Designing a nanobody against a Rhizobium DUF1488 domain-containing protein

The target, a DUF1488 domain-containing protein from Rhizobium: MSLKFVTAFLRSSGENAMIILEEAGCNQIAVVDKQALLDVASPPRADETRLQENIELFCDIVRAKHCVKDIASDGRIHISAGDVSKWKSDPGHRH

The starting binder, a 117-residue nanobody: QLQLVESGGGLVQAGGSLRLSCTASGSTANMGWFRQGPGKEREFVAVIKWDDSRMYYVDSVKGRFTISRDNAKNTLYLQMNSLKSEDTAVYYCAASEMTPEELLRYWGKGTRVTVSS

This is the structural model for those sequences.
């Protein structure tokens, strides 16, 4: 009953990433902004390796935002650096 | 290095059909189709997972488009039926290699589809 990871990729601009998830045959698209990629780990990087290494964390953030209907008008869930910072500061969100 | 070459694009009347092909230079795991319309960012169209049993589509193409592949030919297909002017775009093939990479890392140069009214 939760969003299931389908795939992800860096957008053609190389500045942010897109994550595609699915629930009951319906897609949910999320966008991870560049600063979120830079901030999620050290050193600051926004490449495919950074995305791959942190895909589970981003998906968990997407699921949390989906649950409270924090969905932009374009139907996408946006993950900002603030979202990453908030997630990492909550002891219940580790591991 | 994996190379992807799309073909099959062209001009088609609304309501018509078109079949896109994408040939990979080597083995692939996940493959997908994406498109970029005029003035828009590239968007997800369809993905077929490495086991060929799971296929995912953007809602706007469900029931009209079918993704498939022929592993013997290293070729991905997109059958597009009931085409609409909104489907006008450059269509890109994307792929991952085998595990551990779940991301679509390799991209073709695209093939243009124009749907006229």
């Amino acid at each position: 009953m939760s969003l299931k990871f389908v795939t992800a990729f860096l957008r053609s601009s190389g500045e942010n990433a897109m994550i595609i998830l699915e629930e009951a045959g319906c897609n949910q698209i999320a966008v991870v902004d560049k600063q979120a990629l830079l901030d999620v780990a050290s050193p600051p990087r926004a490449d495919e390796t950074r995305l791959q290494e942190n895909i589970e964390l981003f998906c968990d953030i997407v699921r949390a935002k989906h649950c409270v209907k924090d969905i932009a008008s374009d139907g996408r869930i946006h993950i900002s650096a603030g979202d990453v910072s908030k997630w990492k500061s909550d002891p219940g969100h580790r591991h | 290095q994996l190379q992807l070459v799309e073909s099959g694009g062209g001009l088609v009347q609304a309501g018509g059909s078109l079949r896109l092909s994408c040939t990979a230079s080597g083995s692939t795991a996940n493959m997908g189709w994406f498109r970029q319309g005029p003035g828009k960012e590239r968007e997800f169209v369809a993905v077929i997972k490495w086991d060929d049993s799971r296929m995912y589509y953007v809602d706007s193409v469900k029931g009209r488009f079918t993704i498939s592949r022929d592993n013997a030919k290293n070729t991905l297909y997109l059958q597009m039926n009931s085409l609409k002017s909104e489907d006008t775009a450059v269509y890109y093939c994307a792929a991952s290699e085998m595990t551990p990479e779940e991301l679509l890392r390799y991209w073709g140069k695209g093939t243009r589809v124009t749907v006229s009214s």

The site spans target strands carrying F5 through F9, I20, E22 and N27, a loop around R11, and a helical patch with E48, L51 and Q52. Initially, binder F34, F44 and Y56 lie against the strands, while binder L103 sits between strand and helix. Numbering is sequential along each chain, without an antibody scheme, and all replacements are in the binder. Every structure and outcome here is a computed view of the interface, with no laboratory measurement behind it.

1. Would you expect K49R to help the binder engage the target? No, predicted engagement is about the same. Arginine keeps lysine's hydrogen bond to the backbone of target V6 and adds one to target F5. Other contacts come and go without net benefit, so the starting design remains the current lead.

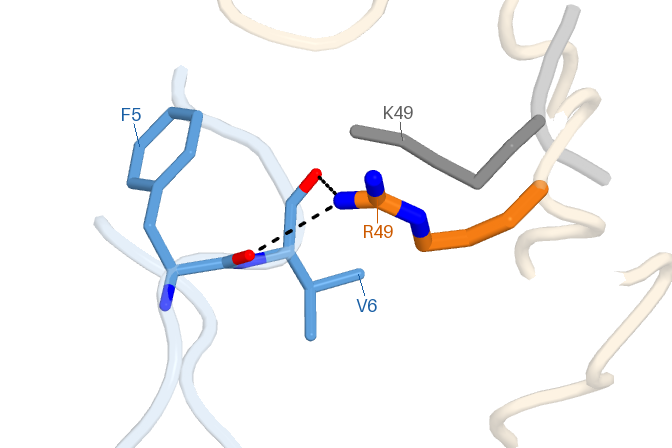
K49R beside target F5 and V6, with the old side chain gray, the new one orange and target residues blue. Only one of the repeated predictions is pictured each time, with dashes for its possible hydrogen bonds; the text goes by what most predictions agree on, which may be fewer bonds.

2. What does Y56D/L103G do to affinity? It sharply reduces predicted affinity. Binder Y56 rests on target V6 and E22, and L103 on target A8, E48, L51 and Q52, but the candidate cannot be placed reliably. Lost packing surface is a likely cause, though neither replacement can be singled out.

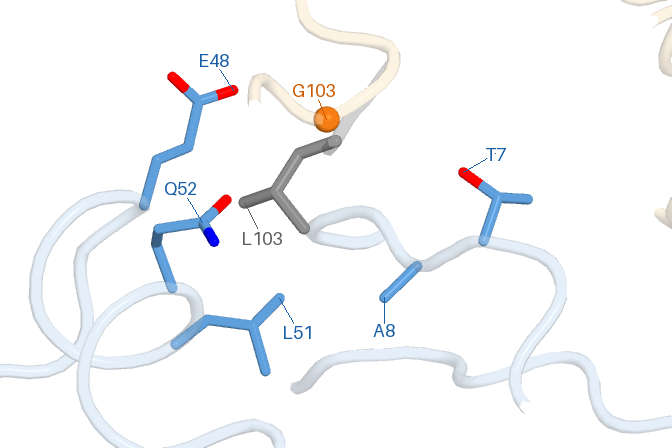
L103G, overlaid on the earlier pose, with target T7, A8, E48, L51 and Q52.

3. What does S53I do to binding? Nothing notable; modelled binding holds steady. Neither serine nor isoleucine makes lasting contact with the target, so the added hydrophobic surface probably has nothing to cover. Serine stays.

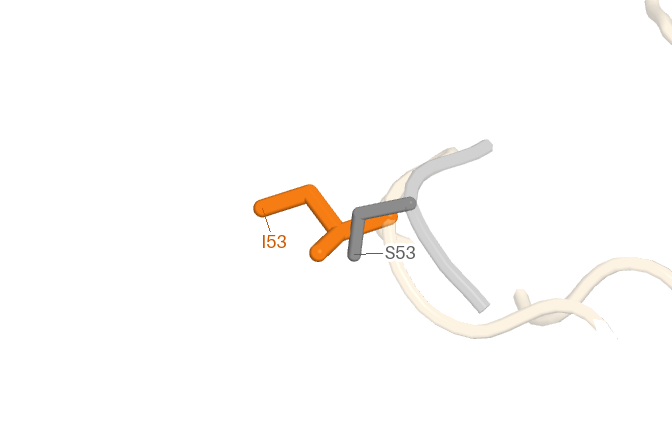
S53I, with no target residue near enough to draw.

4. Does L104M strengthen or weaken the complex? It is predicted to strengthen it, and this candidate becomes the current lead. Methionine preserves the backbone-to-backbone hydrogen bond with target A8 and adds packing against target T7, perhaps because its unbranched chain adapts better to the strand. Elsewhere, binder Q36 and E41 gain hydrogen bonds to target S12 and S13, respectively, while E41 loses its salt bridge to target R11.

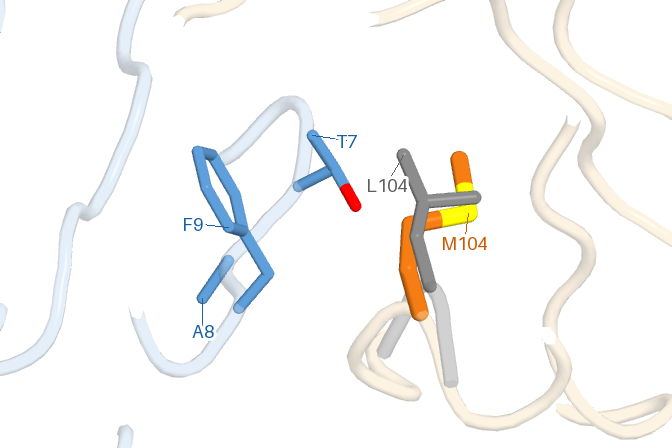
L104M beside target T7, A8 and F9.

5. Should I prioritize V47W/L103R when choosing binders to make? No, expected binding falls steeply. Binder V47 touches target V6, and L103 fits among target A8, E48, L51 and Q52; with both replaced, no dependable arrangement emerges. Tryptophan may crowd the strand, or arginine may bring charge into a partly nonpolar patch.

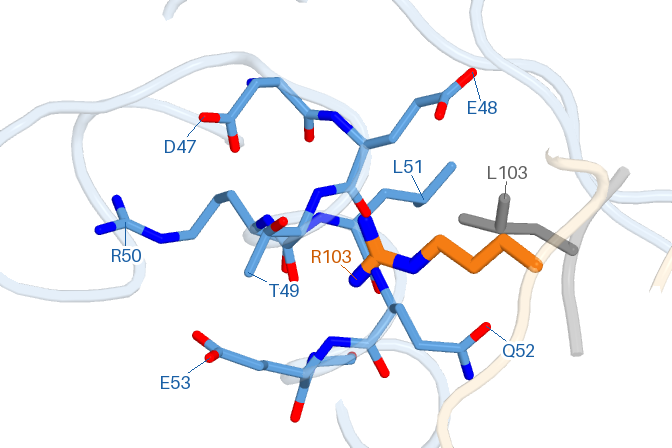
L103R, overlaid on the earlier pose, with target residues including E48, L51 and Q52.

6. Does the E102L candidate bind more tightly than the current lead? No, predicted binding is weaker. Glutamate only grazes target F5, T7 and Q52. Leucine's backbone gains a hydrogen bond to target T7, but neighboring binder L103 loses its backbone bond to target Q52, suggesting an unfavorable shift of the loop.

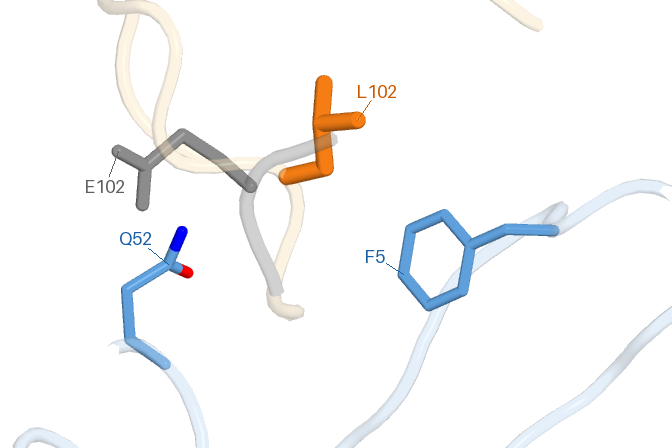
E102L beside target F5 and Q52.

7. Would you expect M104E to help engagement? No, it is predicted to hinder it severely. Methionine's packing on target T7 and backbone bond to target A8 give way to an uncertain placement of the binder. A carboxylate is costly to remove from water, and this strand probably offers little compensation.

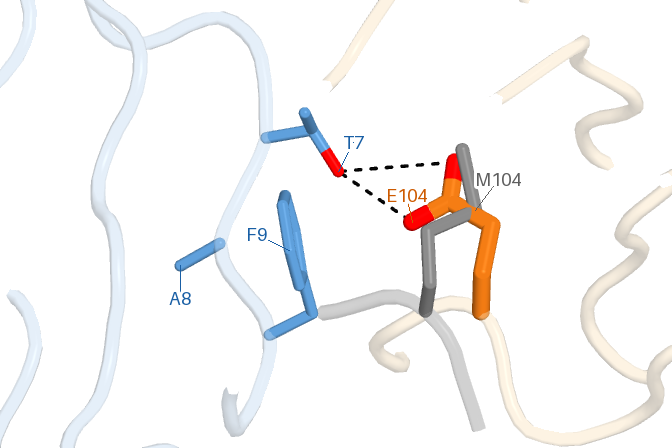
M104E beside target T7, A8 and F9.

8. A basic question: what does Y56G do to affinity? It greatly reduces computed affinity. Tyrosine covers target V6 and E22, whereas glycine merely brushes target N27. Despite some new contacts elsewhere, binder K49 and K62 lose their hydrogen bonds to the target backbone at V6 and G25. The ring appears to support this whole part of the interface.

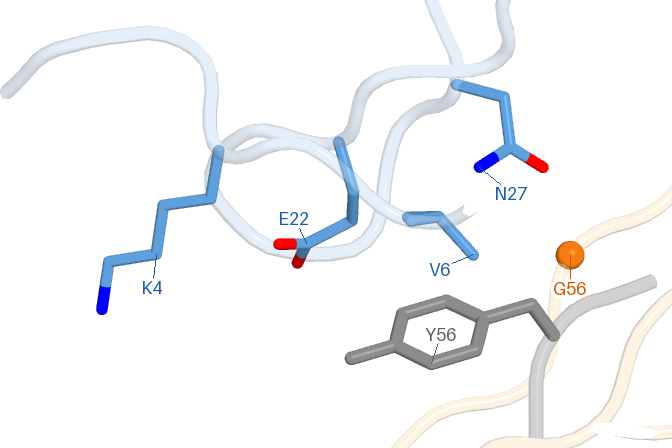
Y56G beside target K4, V6, E22 and N27.

9. What does R54W/E102Y do to binding? It weakens predicted binding drastically. Binder R54 sits near the similarly positive target K4, and E102 lightly touches target F5, T7 and Q52. Although that charge pairing is removed, the candidate has no convincing bound arrangement. Either aromatic ring, or both, may be hard to accommodate.

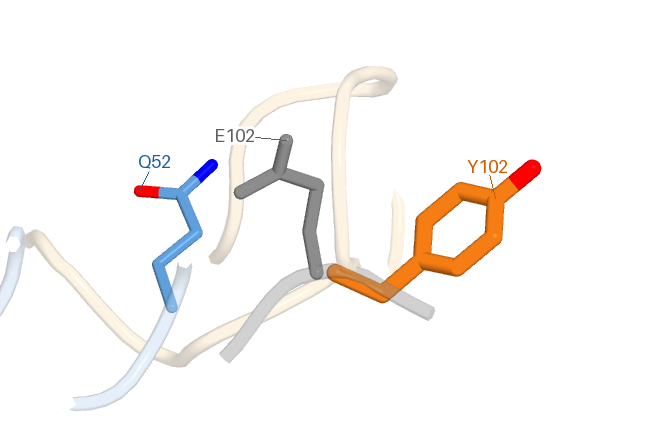
E102Y beside target Q52.

10. Does R54P strengthen or weaken the complex? It weakens the modelled complex. Proline removes the positive charge near target K4 and makes no lasting target contact. The contacts do not explain the decline; proline's restricted backbone may suit this binder position poorly.

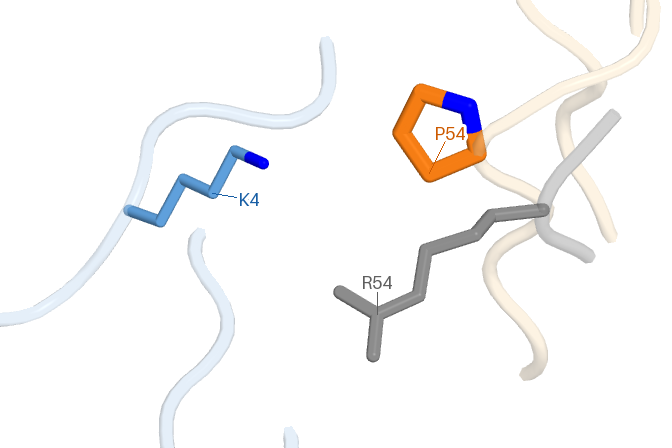
R54P beside target K4.

11. Should I prioritize M104F? No, predicted binding falls a long way. Methionine lies against target T7 and bonds through its backbone to target A8, while the phenylalanine candidate finds no reliable fit. Hydrophobicity alone seems insufficient, and a broad, rigid ring may be too bulky beside this strand.

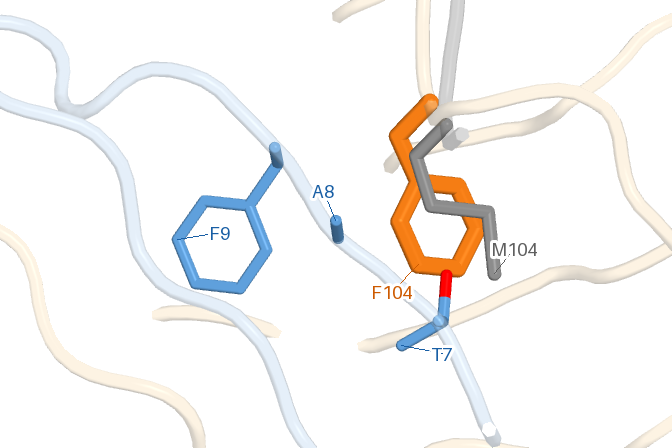
M104F beside target T7, A8 and F9.

12. Does the M104P candidate bind more tightly than the current lead? Yes, it is predicted to, and it takes over as the current lead. Proline, which has no backbone NH, gives up the bond to target A8 and only skims target T7, A8 and E48. However, binder F34 and F44 gain packing on target T7 and V6, and binder E41 bonds to target S12, while binder R42 and V47 lose contacts. A compact, rigid residue may hold the loop so that the surrounding surface seats better.

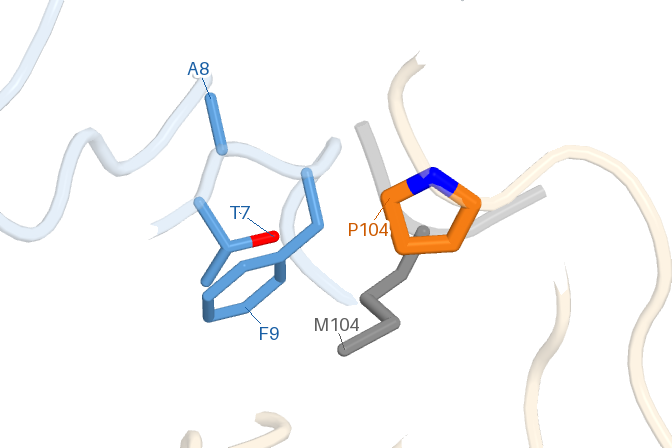
M104P beside target T7, A8 and F9.

13. Would you expect L103V to help engagement? No, modelled engagement seems unaffected, and leucine stays. Valine retains packing on target A8, L51 and Q52 and the backbone bond to Q52, trading target F5 for E48 and I55. Either branched aliphatic side chain appears to suit this patch.

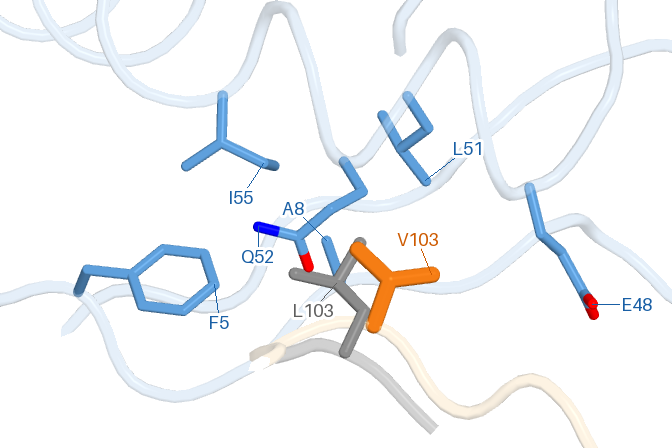
L103V among target F5, A8, E48, L51, Q52 and I55.

14. What does L103H do to affinity? It cuts predicted affinity heavily. Leucine nestles against target F5, A8, L51 and Q52, but with histidine the binder's position becomes uncertain. A flat, polar ring probably matches the nonpolar surfaces here poorly.

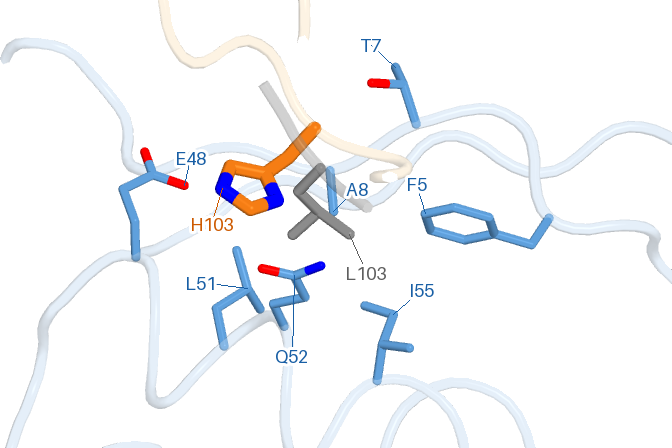
L103H among target residues including F5, A8, L51 and Q52.

15. What does Y56W do to binding? It greatly weakens computed binding. Tryptophan still lies against target V6 and E22 but loses tyrosine's contact with target K4. That modest change hardly explains so large a drop, although tyrosine's particular shape or hydroxyl may matter.

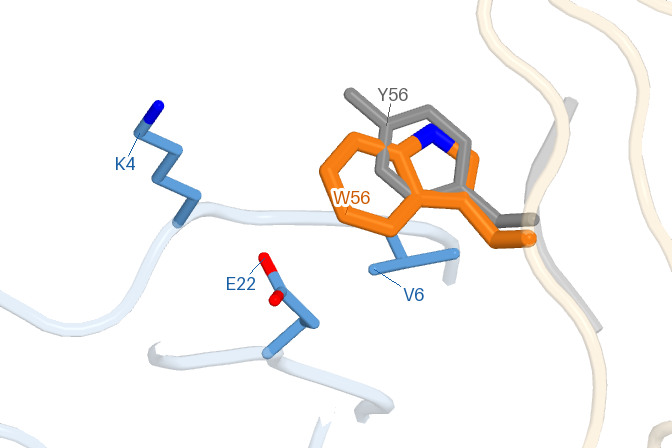
Y56W beside target K4, V6 and E22.

16. Does R54T strengthen or weaken the complex? It is predicted to do neither, so arginine stays. Threonine removes the like charge near target K4 without forming a lasting contact, and binder K49 loses packing on target V6. Since neither threonine nor proline helps, that repulsion is probably a minor burden.

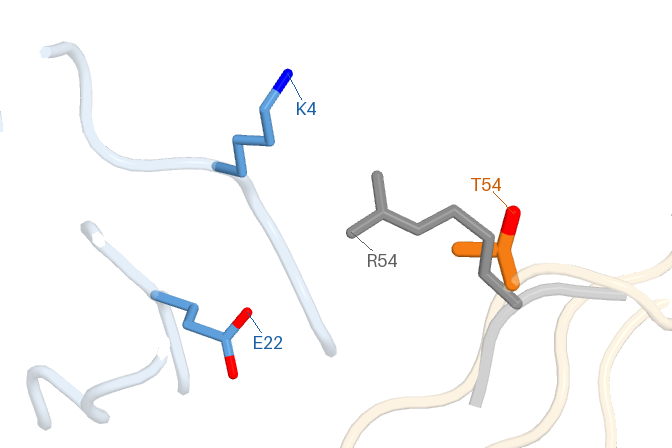
R54T beside target K4 and E22.

17. Should I prioritize A29G/L103V? Yes, predicted binding rises, and both replacements enter the current lead. Valine keeps leucine's contacts with target A8, L51 and Q52 and exchanges target F5 for E48, while binder D59 and E102 gain hydrogen bonds to target N27 and Q52. Because L103V alone is neutral, A29G appears to contribute, independently or together with valine. Neither alanine nor glycine at binder position 29 steadily touches the target, so its effect is presumably indirect.

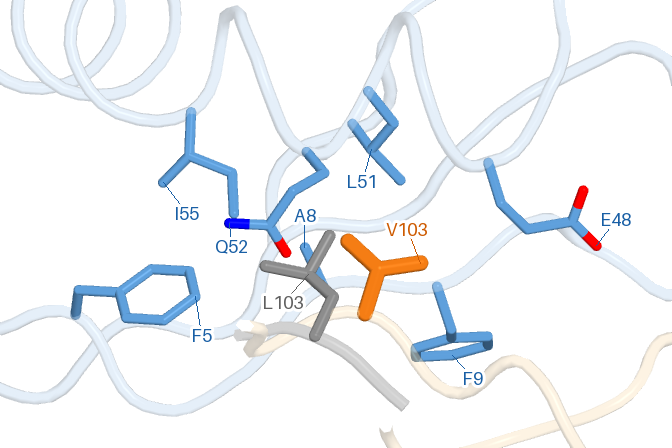
L103V among target residues including A8, F9, E48, L51 and Q52.

18. Does the E101S candidate bind more tightly than the current lead? No, expected binding is essentially unchanged. Glutamate rests against target Q52, whereas serine forms a hydrogen bond to it. The interactions seem comparable in value, and glutamate stays.

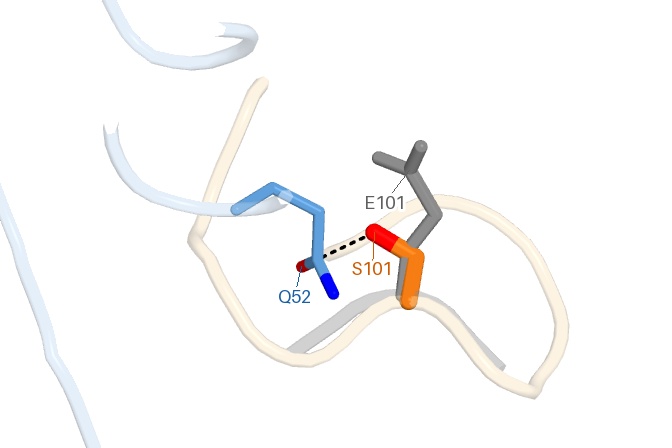
E101S beside target Q52.

19. Would you expect V47L/K49N to help engagement? No, it is predicted to hinder it greatly. Leucine makes fuller contact with target V6 than valine does, but the shorter asparagine loses lysine's hydrogen bond to that residue's backbone. The missing bond or crowding by leucine could be responsible; this pair cannot distinguish them.

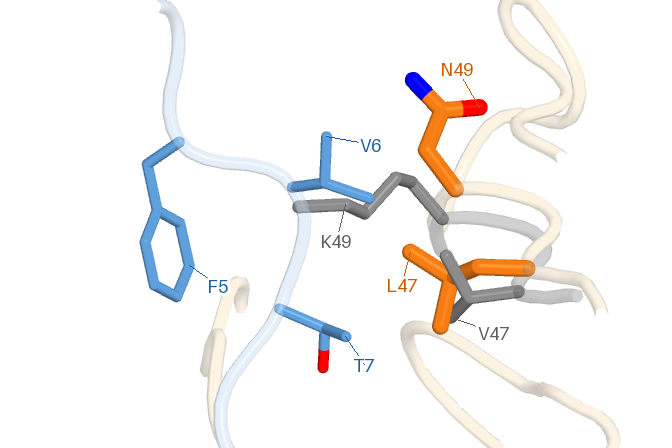
V47L/K49N beside target F5, V6 and T7.

The best design overall is candidate 17, carrying A29G/L103V/L104P relative to the start. It is predicted to bind far better than the starting nanobody, and its interface is modelled with confidence.

Its sequence: QLQLVESGGGLVQAGGSLRLSCTASGSTGNMGWFRQGPGKEREFVAVIKWDDSRMYYVDSVKGRFTISRDNAKNTLYLQMNSLKSEDTAVYYCAASEMTPEEVPRYWGKGTRVTVSS

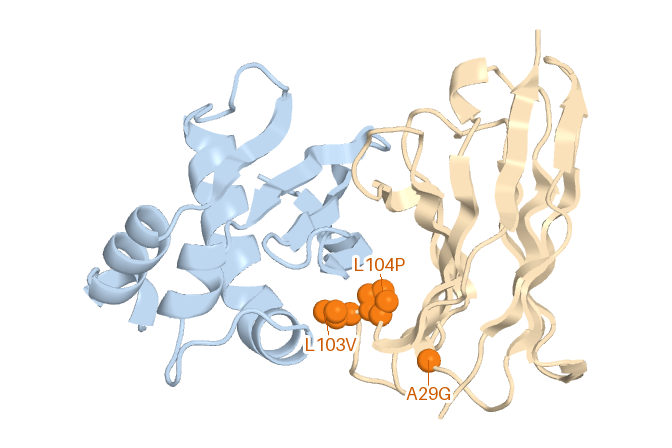
The final complex, with the target pale blue, the binder pale orange and the side chains changed by A29G/L103V/L104P as orange spheres.

The predictions favor a binder that covers the target's strands with aromatic residues and reaches its helical patch with an aliphatic one. Binder F34 and F44, never varied here, cover target F9 and nearby strand residues. Binder position 56 favors tyrosine against target K4 and V6, with both glycine and tryptophan strongly disfavored. At binder position 49, either lysine or arginine reaches the backbone of target V6.

Binder position 103 favors leucine or valine against target A8, L51 and Q52, with valine paying off alongside glycine at binder position 29. Beside the target strand from T7 to F9, binder position 104 does best with proline, followed by methionine. The predictions argue against histidine at binder position 103, glutamate or phenylalanine at 104, leucine at 102 and proline at 54. They also disfavor Y56D/L103G, V47W/L103R, R54W/E102Y and V47L/K49N as pairs, without assigning the loss to either member.